User: The target is the BAH domain of Arabidopsis thaliana ANTI-SILENCING 1: DEYRLYDCVLVGNASEPDSTEPFIGMIIKIWEHANKHIPKKVKLLWFFKPSEIAPYLEGVPNVLANEVFLASGEGLGLANTNQLEAIGGKCSVLCISKDKRNPQPSDEKFNSADFVFCRAFDVGSCKVVDTI

The starting design is a 78-residue minibinder: QSNKEKVENFAKILRDLVKNDPELFIALFMFDEDEEKYKSPLDFVDYIQKEFSEIYKKSAGLGSVIQGRMAFDLVLLQ

In silico complex, binder last:
């Protein structure tokens, strides 16, 4: 499979092999290391599922069943490297922000997306941020 | 295993990798920006350990998620 910048992808949780729930990220960098023994690398900007940040969702209204939260702020959890082999496939993540700059999706696009997001999770403050 | 032990064990694995193969550690875990910001790979592991300590104090669940996202490359070393 061919991966490109800004593809949204599923990443398996190697530390919990019984888990059926992959991590969700967006490719923001792809490169090959000069050392041929090192596989191709990606930098992933993470999304958080509601279950992954549940303690911080108290008081957060109207969380959708397939909603994810884009990592923001500074610190661990925002983005990190992975080997390309960590990616288990592509997924669709649709921005549904009401911001004027975001084209509003059709009903068809909204209904077919694997995940949607309109809010961020600031990894430094551990707070949901309503603006993207 | 306690949250403190989880952080200490993860940091030990990273430090052992730095000692055994610092170029591999850099290739697997550091960006160009990290190489410019940190004087050594061990300084970067100190940062990681500090950050994970703070994260796990706030939420064990969040700590586990973030650690899991970094752990795949360690599986390849085994």
């Amino acid at each position: 499979d061919e991966y490109r910048l800004y593809d949204c992808v599923l990443v398996g949780n190697a530390s919990e092999p019984d888990s059926t729930e992959p991590f969700i990220g967006m490719i923001i960098k792809i490169w090959e290391h000069a050392n041929k023994h090192i596989p191709k690398k990606v930098k992933l900007l993470w999304f958080f599922k509601p279950s992954e940040i549940a303690p911080y969702l108290e008081g957060v209204p109207n969380v959708l069943a397939n909603e994810v939260f884009l990592a923001s702020g500074e610190g661990l959890g925002l983005a990190n490297t992975n080997q390309l082999e960590a990616i288990g496939g592509k997924c669709s993540v649709l921005c549904i922000s009401k911001d004027k700059r975001n084209p509003q999706p059709s009903d068809e696009k909204f209904n077919s997306a694997d995940f949607v997001f309109c809010r961020a999770f600031d990894v430094g403050s551990c707070k949901v941020v309503d603006t993207i | 295993q306690s949250n403190k032990e989880k952080v200490e064990n993860f940091a030990k694995i990273l430090r052992d990798l730095v000692k055994n193969d610092p170029e591999l550690f850099i290739a697997l875990f550091m960006f160009d920006e990290d190489e410019e910001k940190y004087k050594s790979p061990l300084d970067f592991v100190d940062y990681i350990q500090k950050e994970f300590s703070e994260i796990y104090k706030k939420s064990a669940g969040l700590g586990s998620v973030i650690q899991g996202r970094m752990a795949f490359d360690l599986v390849l070393l085994q």

Where do they meet?

Advisor: The binder's fifth helix lies across the target's Phe23, Trp46 and Phe48, and runs on past target Asn80 to Gln83. Its fourth helix covers target Leu76, while its second helix and the following loop reach target Ile38, Lys41 and Lys43. All structures and binding outcomes here are computed, with no measured affinities behind them. Each trial alters the best design so far, called the template.

User: What do A27F and R69K do together?

Advisor: Predicted binding is about the same, so the template stays. Binder Phe27 leaves target His33 and reaches along Ile38 to Lys41. Binder Lys69 keeps the arginine's salt bridge to target Glu52, but loses Phe48 and a hydrogen bond to Asn82. The replacements may offset each other.

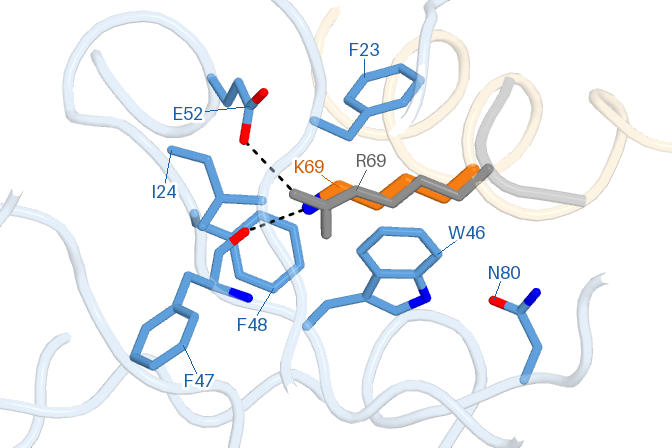
R69K among target Phe23, Trp46, Phe48 and Glu52, with the old side chain gray, the new one orange and target residues blue. Each close-up shows one of several predicted models, with close polar atoms joined by dashes; the text counts only contacts that most of the models share.

User: And D73N?

Advisor: It brings a slight predicted gain and enters the template. Binder Asp73 forms a salt bridge with target Lys41 and hydrogen bonds with Gln83; the neutral asparagine bonds to the backbone of target Thr81 instead. An amide can donate a hydrogen bond, which may suit this spot.

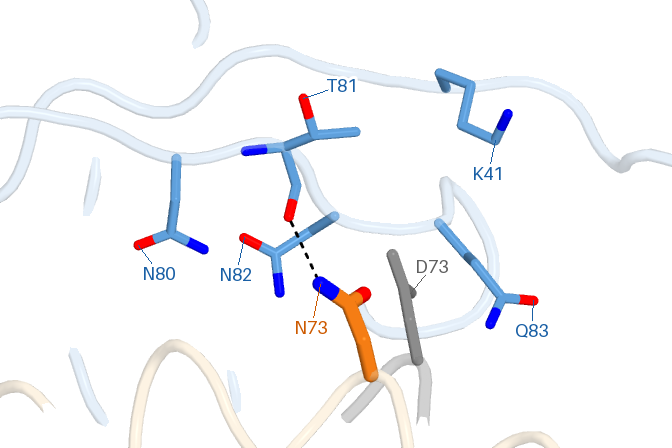
D73N with target Lys41, Thr81 and Gln83.

User: What about G68N?

Advisor: This design is predicted to bind more tightly and becomes the template. Binder Gly68 only grazes target Phe23, whereas asparagine rests against it. Covering more of that aromatic side chain plausibly explains the gain.

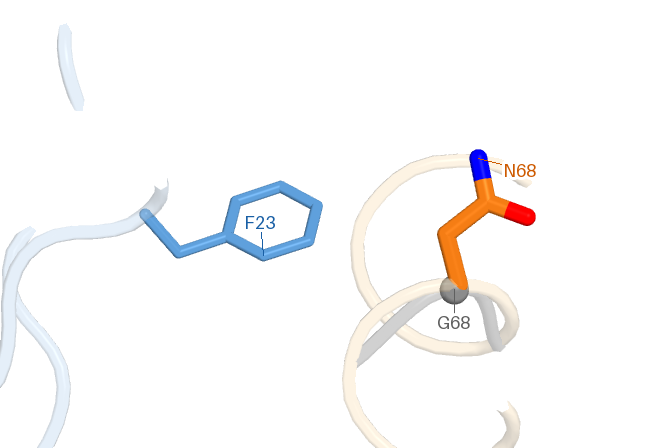
G68N beside target Phe23.

User: How do F31D, I66V and F72Y fare?

Advisor: Together they give a predicted gain, and all are carried forward. Binder Phe31 leans on target Lys43 and Ala79 to Thr81; aspartate instead forms salt bridges with target Lys29 and Lys43, matching their positive charge. Binder Val66 keeps the isoleucine's contacts with target Leu76 and Gly77, and binder Tyr72 extends the ring's reach to target Asn13 and Ala14. No single replacement can take the credit.

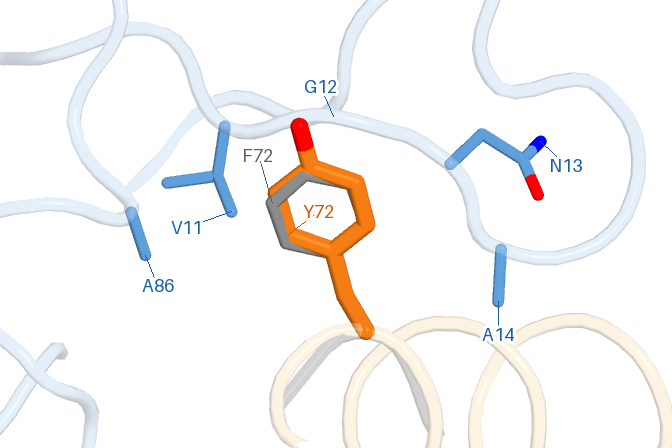
F72Y with target Val11, Gly12, Asn13, Ala14 and Ala86.

User: What does G61K do?

Advisor: Predicted binding hardly moves, and the template keeps glycine. That glycine has no steady partner, while lysine lies against target Glu52. Other contacts drop away, including binder Glu51's hydrogen bond to the backbone of target Leu76, perhaps cancelling any benefit.

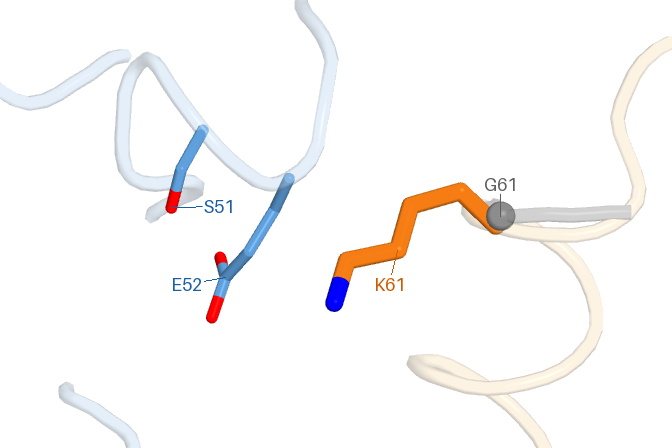
G61K near target Ser51 and Glu52.

User: And L76D on the binder?

Advisor: The prediction is level, so leucine stays. It touches target Gln83 and Ala86, whereas aspartate gives these up and sits near the like charge of target Glu85. That looks unfavorable, and the local contacts do not explain why it is tolerated.

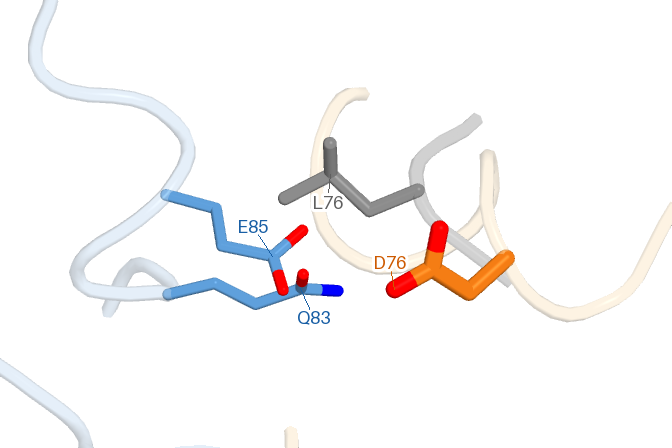
L76D near target Gln83 and Glu85, with the old binder laid onto the new pose.

User: What happens with A60P?

Advisor: There is no clear predicted change, and it is not kept. Neither residue at binder position 60 makes steady contact with the target. Proline is often tolerated at the start of a helix, which is where this one sits.

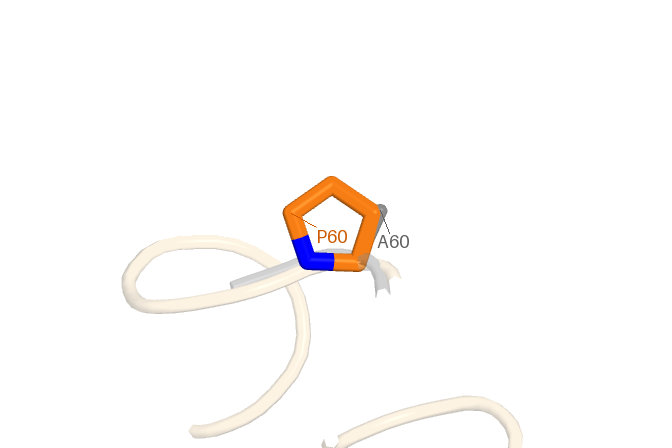
A60P, with no target residue close enough to be drawn.

User: How about N73H?

Advisor: The variant is predicted to bind more weakly and is set aside. In the template, binder Asn73 hydrogen bonds with target Thr81, Asn82 and Gln83. Histidine bonds to target Lys41 and Gln83, while the binder's second helix loses contacts with target Ile38 and Lys41. The rigid ring may fit less well than an amide and disturb its neighbors.

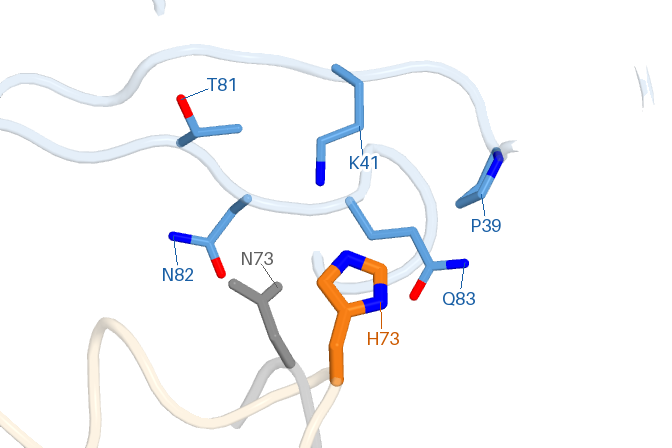
N73H with target Lys41, Thr81, Asn82 and Gln83.

User: What comes of N68V with M70Y?

Advisor: Predicted affinity stays much the same, and so the template stands. Binder Val68 still touches target Phe23, but trades the asparagine's hydrogen bond to target Ser15 for simple contact. Binder Tyr70 keeps the methionine's contact with target Leu76 and adds Asn80, with no net benefit from the pair.

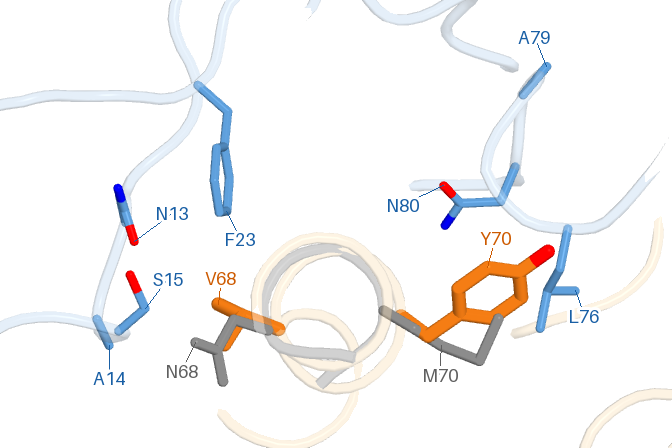
N68V and M70Y with target Ser15, Phe23, Leu76 and Asn80.

User: And M70I alone?

Advisor: It is neutral in the predictions and is not adopted. Like methionine, binder Ile70 meets target Leu76, and it also reaches target Asn80. The position seems to accept hydrophobic side chains of different shapes.

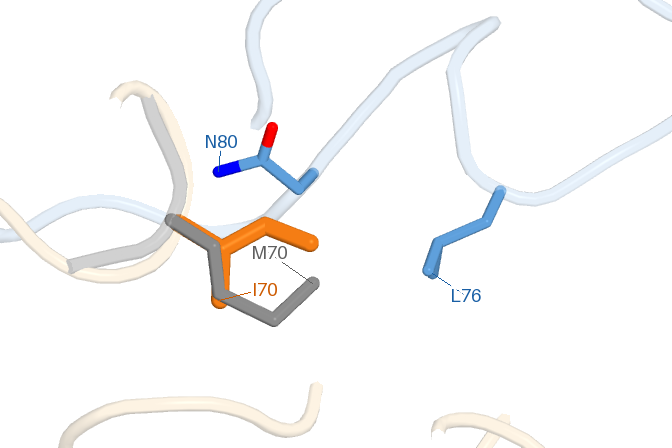
M70I beside target Leu76 and Asn80.

User: What about F52L with N68G?

Advisor: The pair yields a slight predicted gain and makes the new template. Binder Leu52 lies against target Leu76, as phenylalanine does. Returning to glycine at binder position 68 gives up the hydrogen bond to target Ser15 and most contact with Phe23. Elsewhere, binder Glu33 gains a salt bridge to target Lys43, and binder Tyr47 bonds to the backbone of target Leu76. Since G68N alone is favorable in an earlier template, either F52L compensates or the asparagine's value depends on its surroundings.

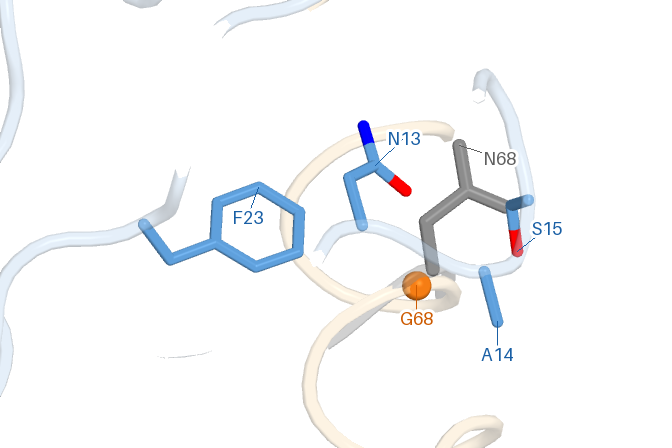
N68G with target Asn13, Ser15 and Phe23.

User: How do L28F, M30L and V65T turn out?

Advisor: They leave predicted binding about where it is, and none is kept. Binder Phe28 retains the leucine's contact with target Gln83 and adds Pro39, while its backbone hydrogen bond moves from target Lys41 to Gln83. Binder position 30 stays peripheral. Binder Thr65, similar in shape to valine, preserves the contacts with target Phe23, Phe48 and Glu52.

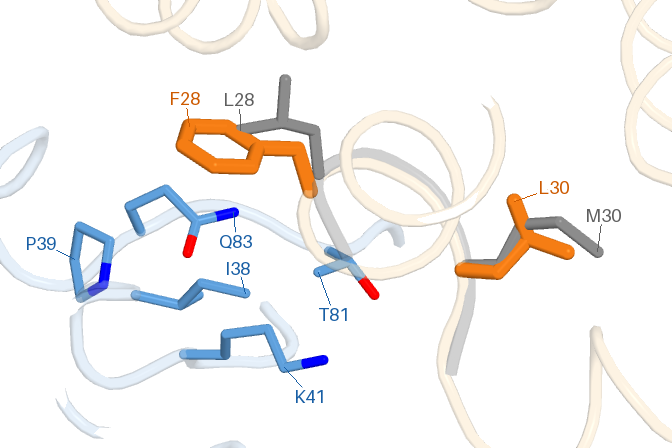
L28F and M30L with target Pro39, Lys41, Thr81 and Gln83.

User: And L28Y?

Advisor: No real difference is predicted, so leucine remains. Binder Tyr28 keeps the backbone bond to target Lys41, adding contact with Ile38 and a hydrogen bond to Gln83. Meanwhile binder Leu76 loses target Glu85 and Ala86, so contacts seem to shift rather than improve.

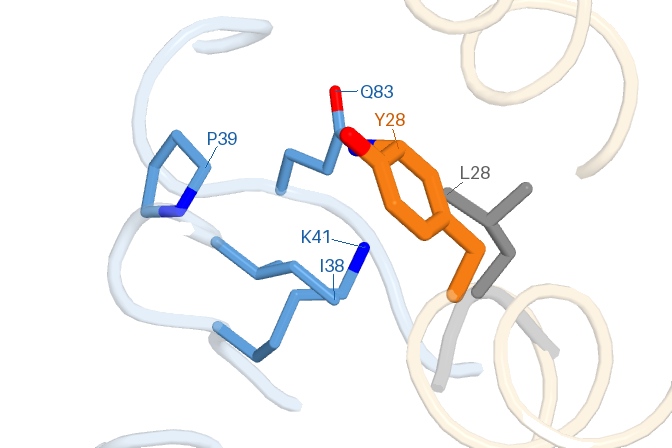
L28Y with target Ile38, Lys41 and Gln83.

User: What do Y47E and V65Y do?

Advisor: The result is a predicted loss, and both are dropped. Binder Glu47 touches target Leu76 but lacks the tyrosine's hydrogen bond to its backbone. Binder Tyr65 keeps target Phe23 and Glu52 but loses Phe48. Its ring may be too large for the valine's space, though either replacement could be responsible.

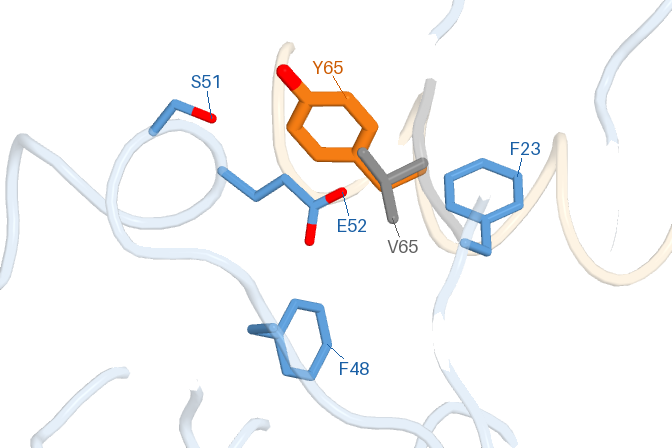
V65Y among target Phe23, Phe48 and Glu52.

User: What about K58Y with M70L?

Advisor: Predicted binding holds steady, and the template is unchanged. Binder Lys58 only brushes the target, and tyrosine likewise just skims target Tyr56. Binder Leu70 takes over the methionine's contact with target Leu76, a conservative exchange of nonpolar side chains.

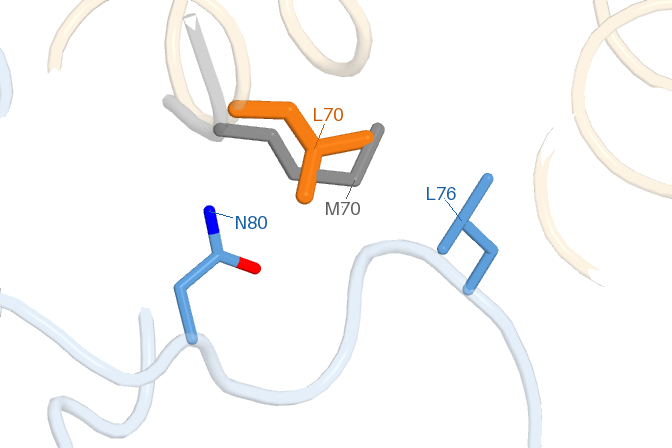
M70L beside target Leu76 and Asn80.

User: How does G61K fare on this template?

Advisor: Here it is predicted to bind slightly more tightly, and it is carried forward. Lysine again lies against target Glu52, where glycine offers nothing steady, and binder Ala71 gains contact with target Ala14 and Ser15. A positive charge near glutamate may help, but the same replacement is neutral earlier, so any benefit appears small and dependent on context.

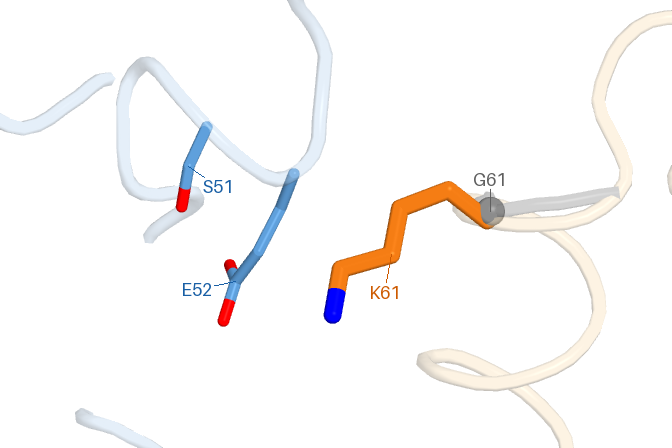
G61K with target Ser51 and Glu52.

User: And V66I?

Advisor: The two designs are predicted to bind about equally, so valine stays. Both side chains touch target Leu76 and Gly77, and the extra carbon finds no new partner. This suggests that the earlier triple replacement owes more to F31D, F72Y or both than to I66V.

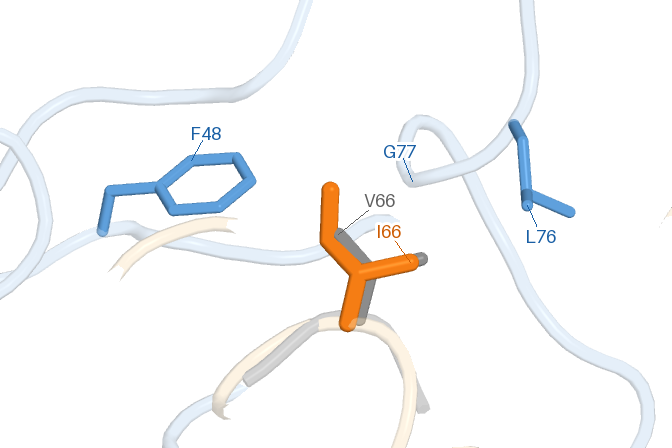
V66I with target Phe48, Leu76 and Gly77.

User: What does V65I do?

Advisor: It causes a predicted loss and is not kept. Binder Val65 nestles among target Phe23, Phe48 and Glu52; isoleucine loses Phe48, as tyrosine does. With valine-sized threonine tolerated, the likely lesson is that this space has little room to spare.

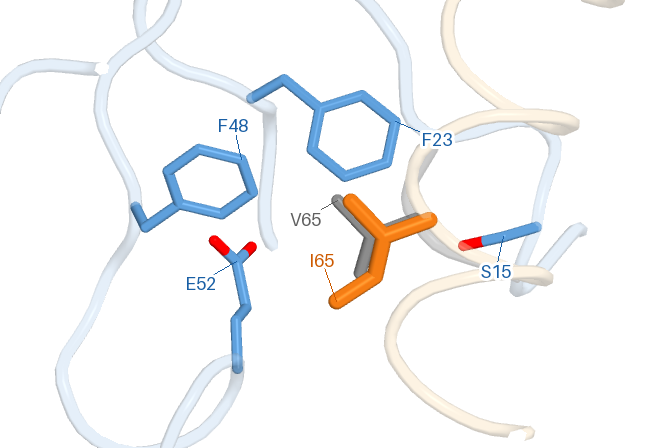
V65I among target Ser15, Phe23, Phe48 and Glu52.

User: And N73Q?

Advisor: Predicted affinity is essentially unchanged, and asparagine stays. The longer glutamine exchanges the bond to the backbone of target Thr81 for hydrogen bonds with target Asn82 and Gln83. Either neutral amide seems to fit, and the richer network brings no evident advantage.

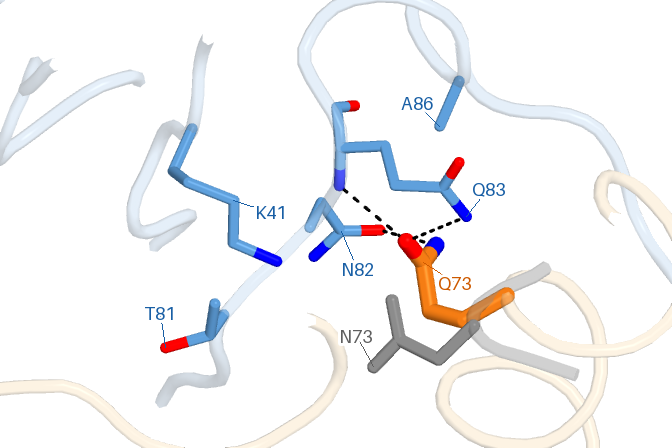
N73Q with target Thr81, Asn82 and Gln83.

User: Which design comes out best overall?

Advisor: It carries F31D, F52L, G61K, I66V, F72Y and D73N, with position 68 back at glycine, and is predicted to bind far more tightly than the start, with a confidently modelled interface: QSNKEKVENFAKILRDLVKNDPELFIALFMDDEDEEKYKSPLDFVDYIQKELSEIYKKSAKLGSVVQGRMAYNLVLLQ

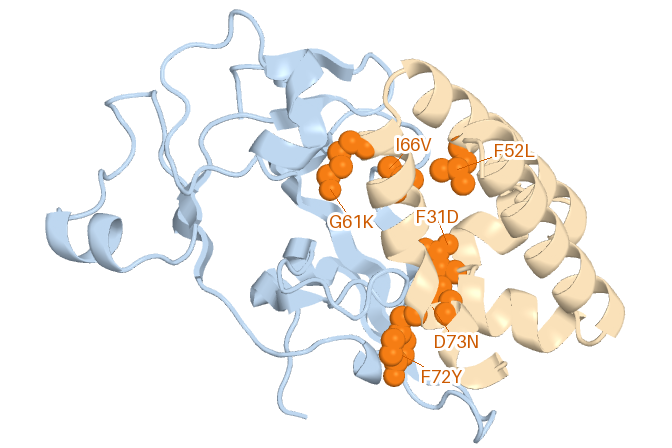
The whole final complex, with the target pale blue, the binder pale orange and side chains that differ from the start as orange spheres.

User: What does this target want from a binder?

Advisor: The predictions favor a helix fitted closely to the target's aromatic patch. Binder Leu62 covers target Phe48 and Phe121, and binder position 65 suits a small branched residue such as valine. Binder Arg69 spans the aromatic rings and pairs with target Glu52; lysine is tolerated there alongside A27F. Around target Leu76, nonpolar side chains at binder positions 48, 52, 55 and 66 supply the contact, with some latitude in shape at 52 and 66.

Toward the edges, the favored designs have a neutral amide at binder position 73, acidic residues at 31 to 33 facing target Lys29 and Lys43, and tyrosine at 72 against target Ala14 and Ala86, although the replacements at 31 and 72 are only assessed together. Binder Lys61 and Asn68 help in some settings.

The predictions argue against enlarging binder position 65 or placing histidine at 73, and show little reward for the replacements at binder positions 28, 58, 60 and 70.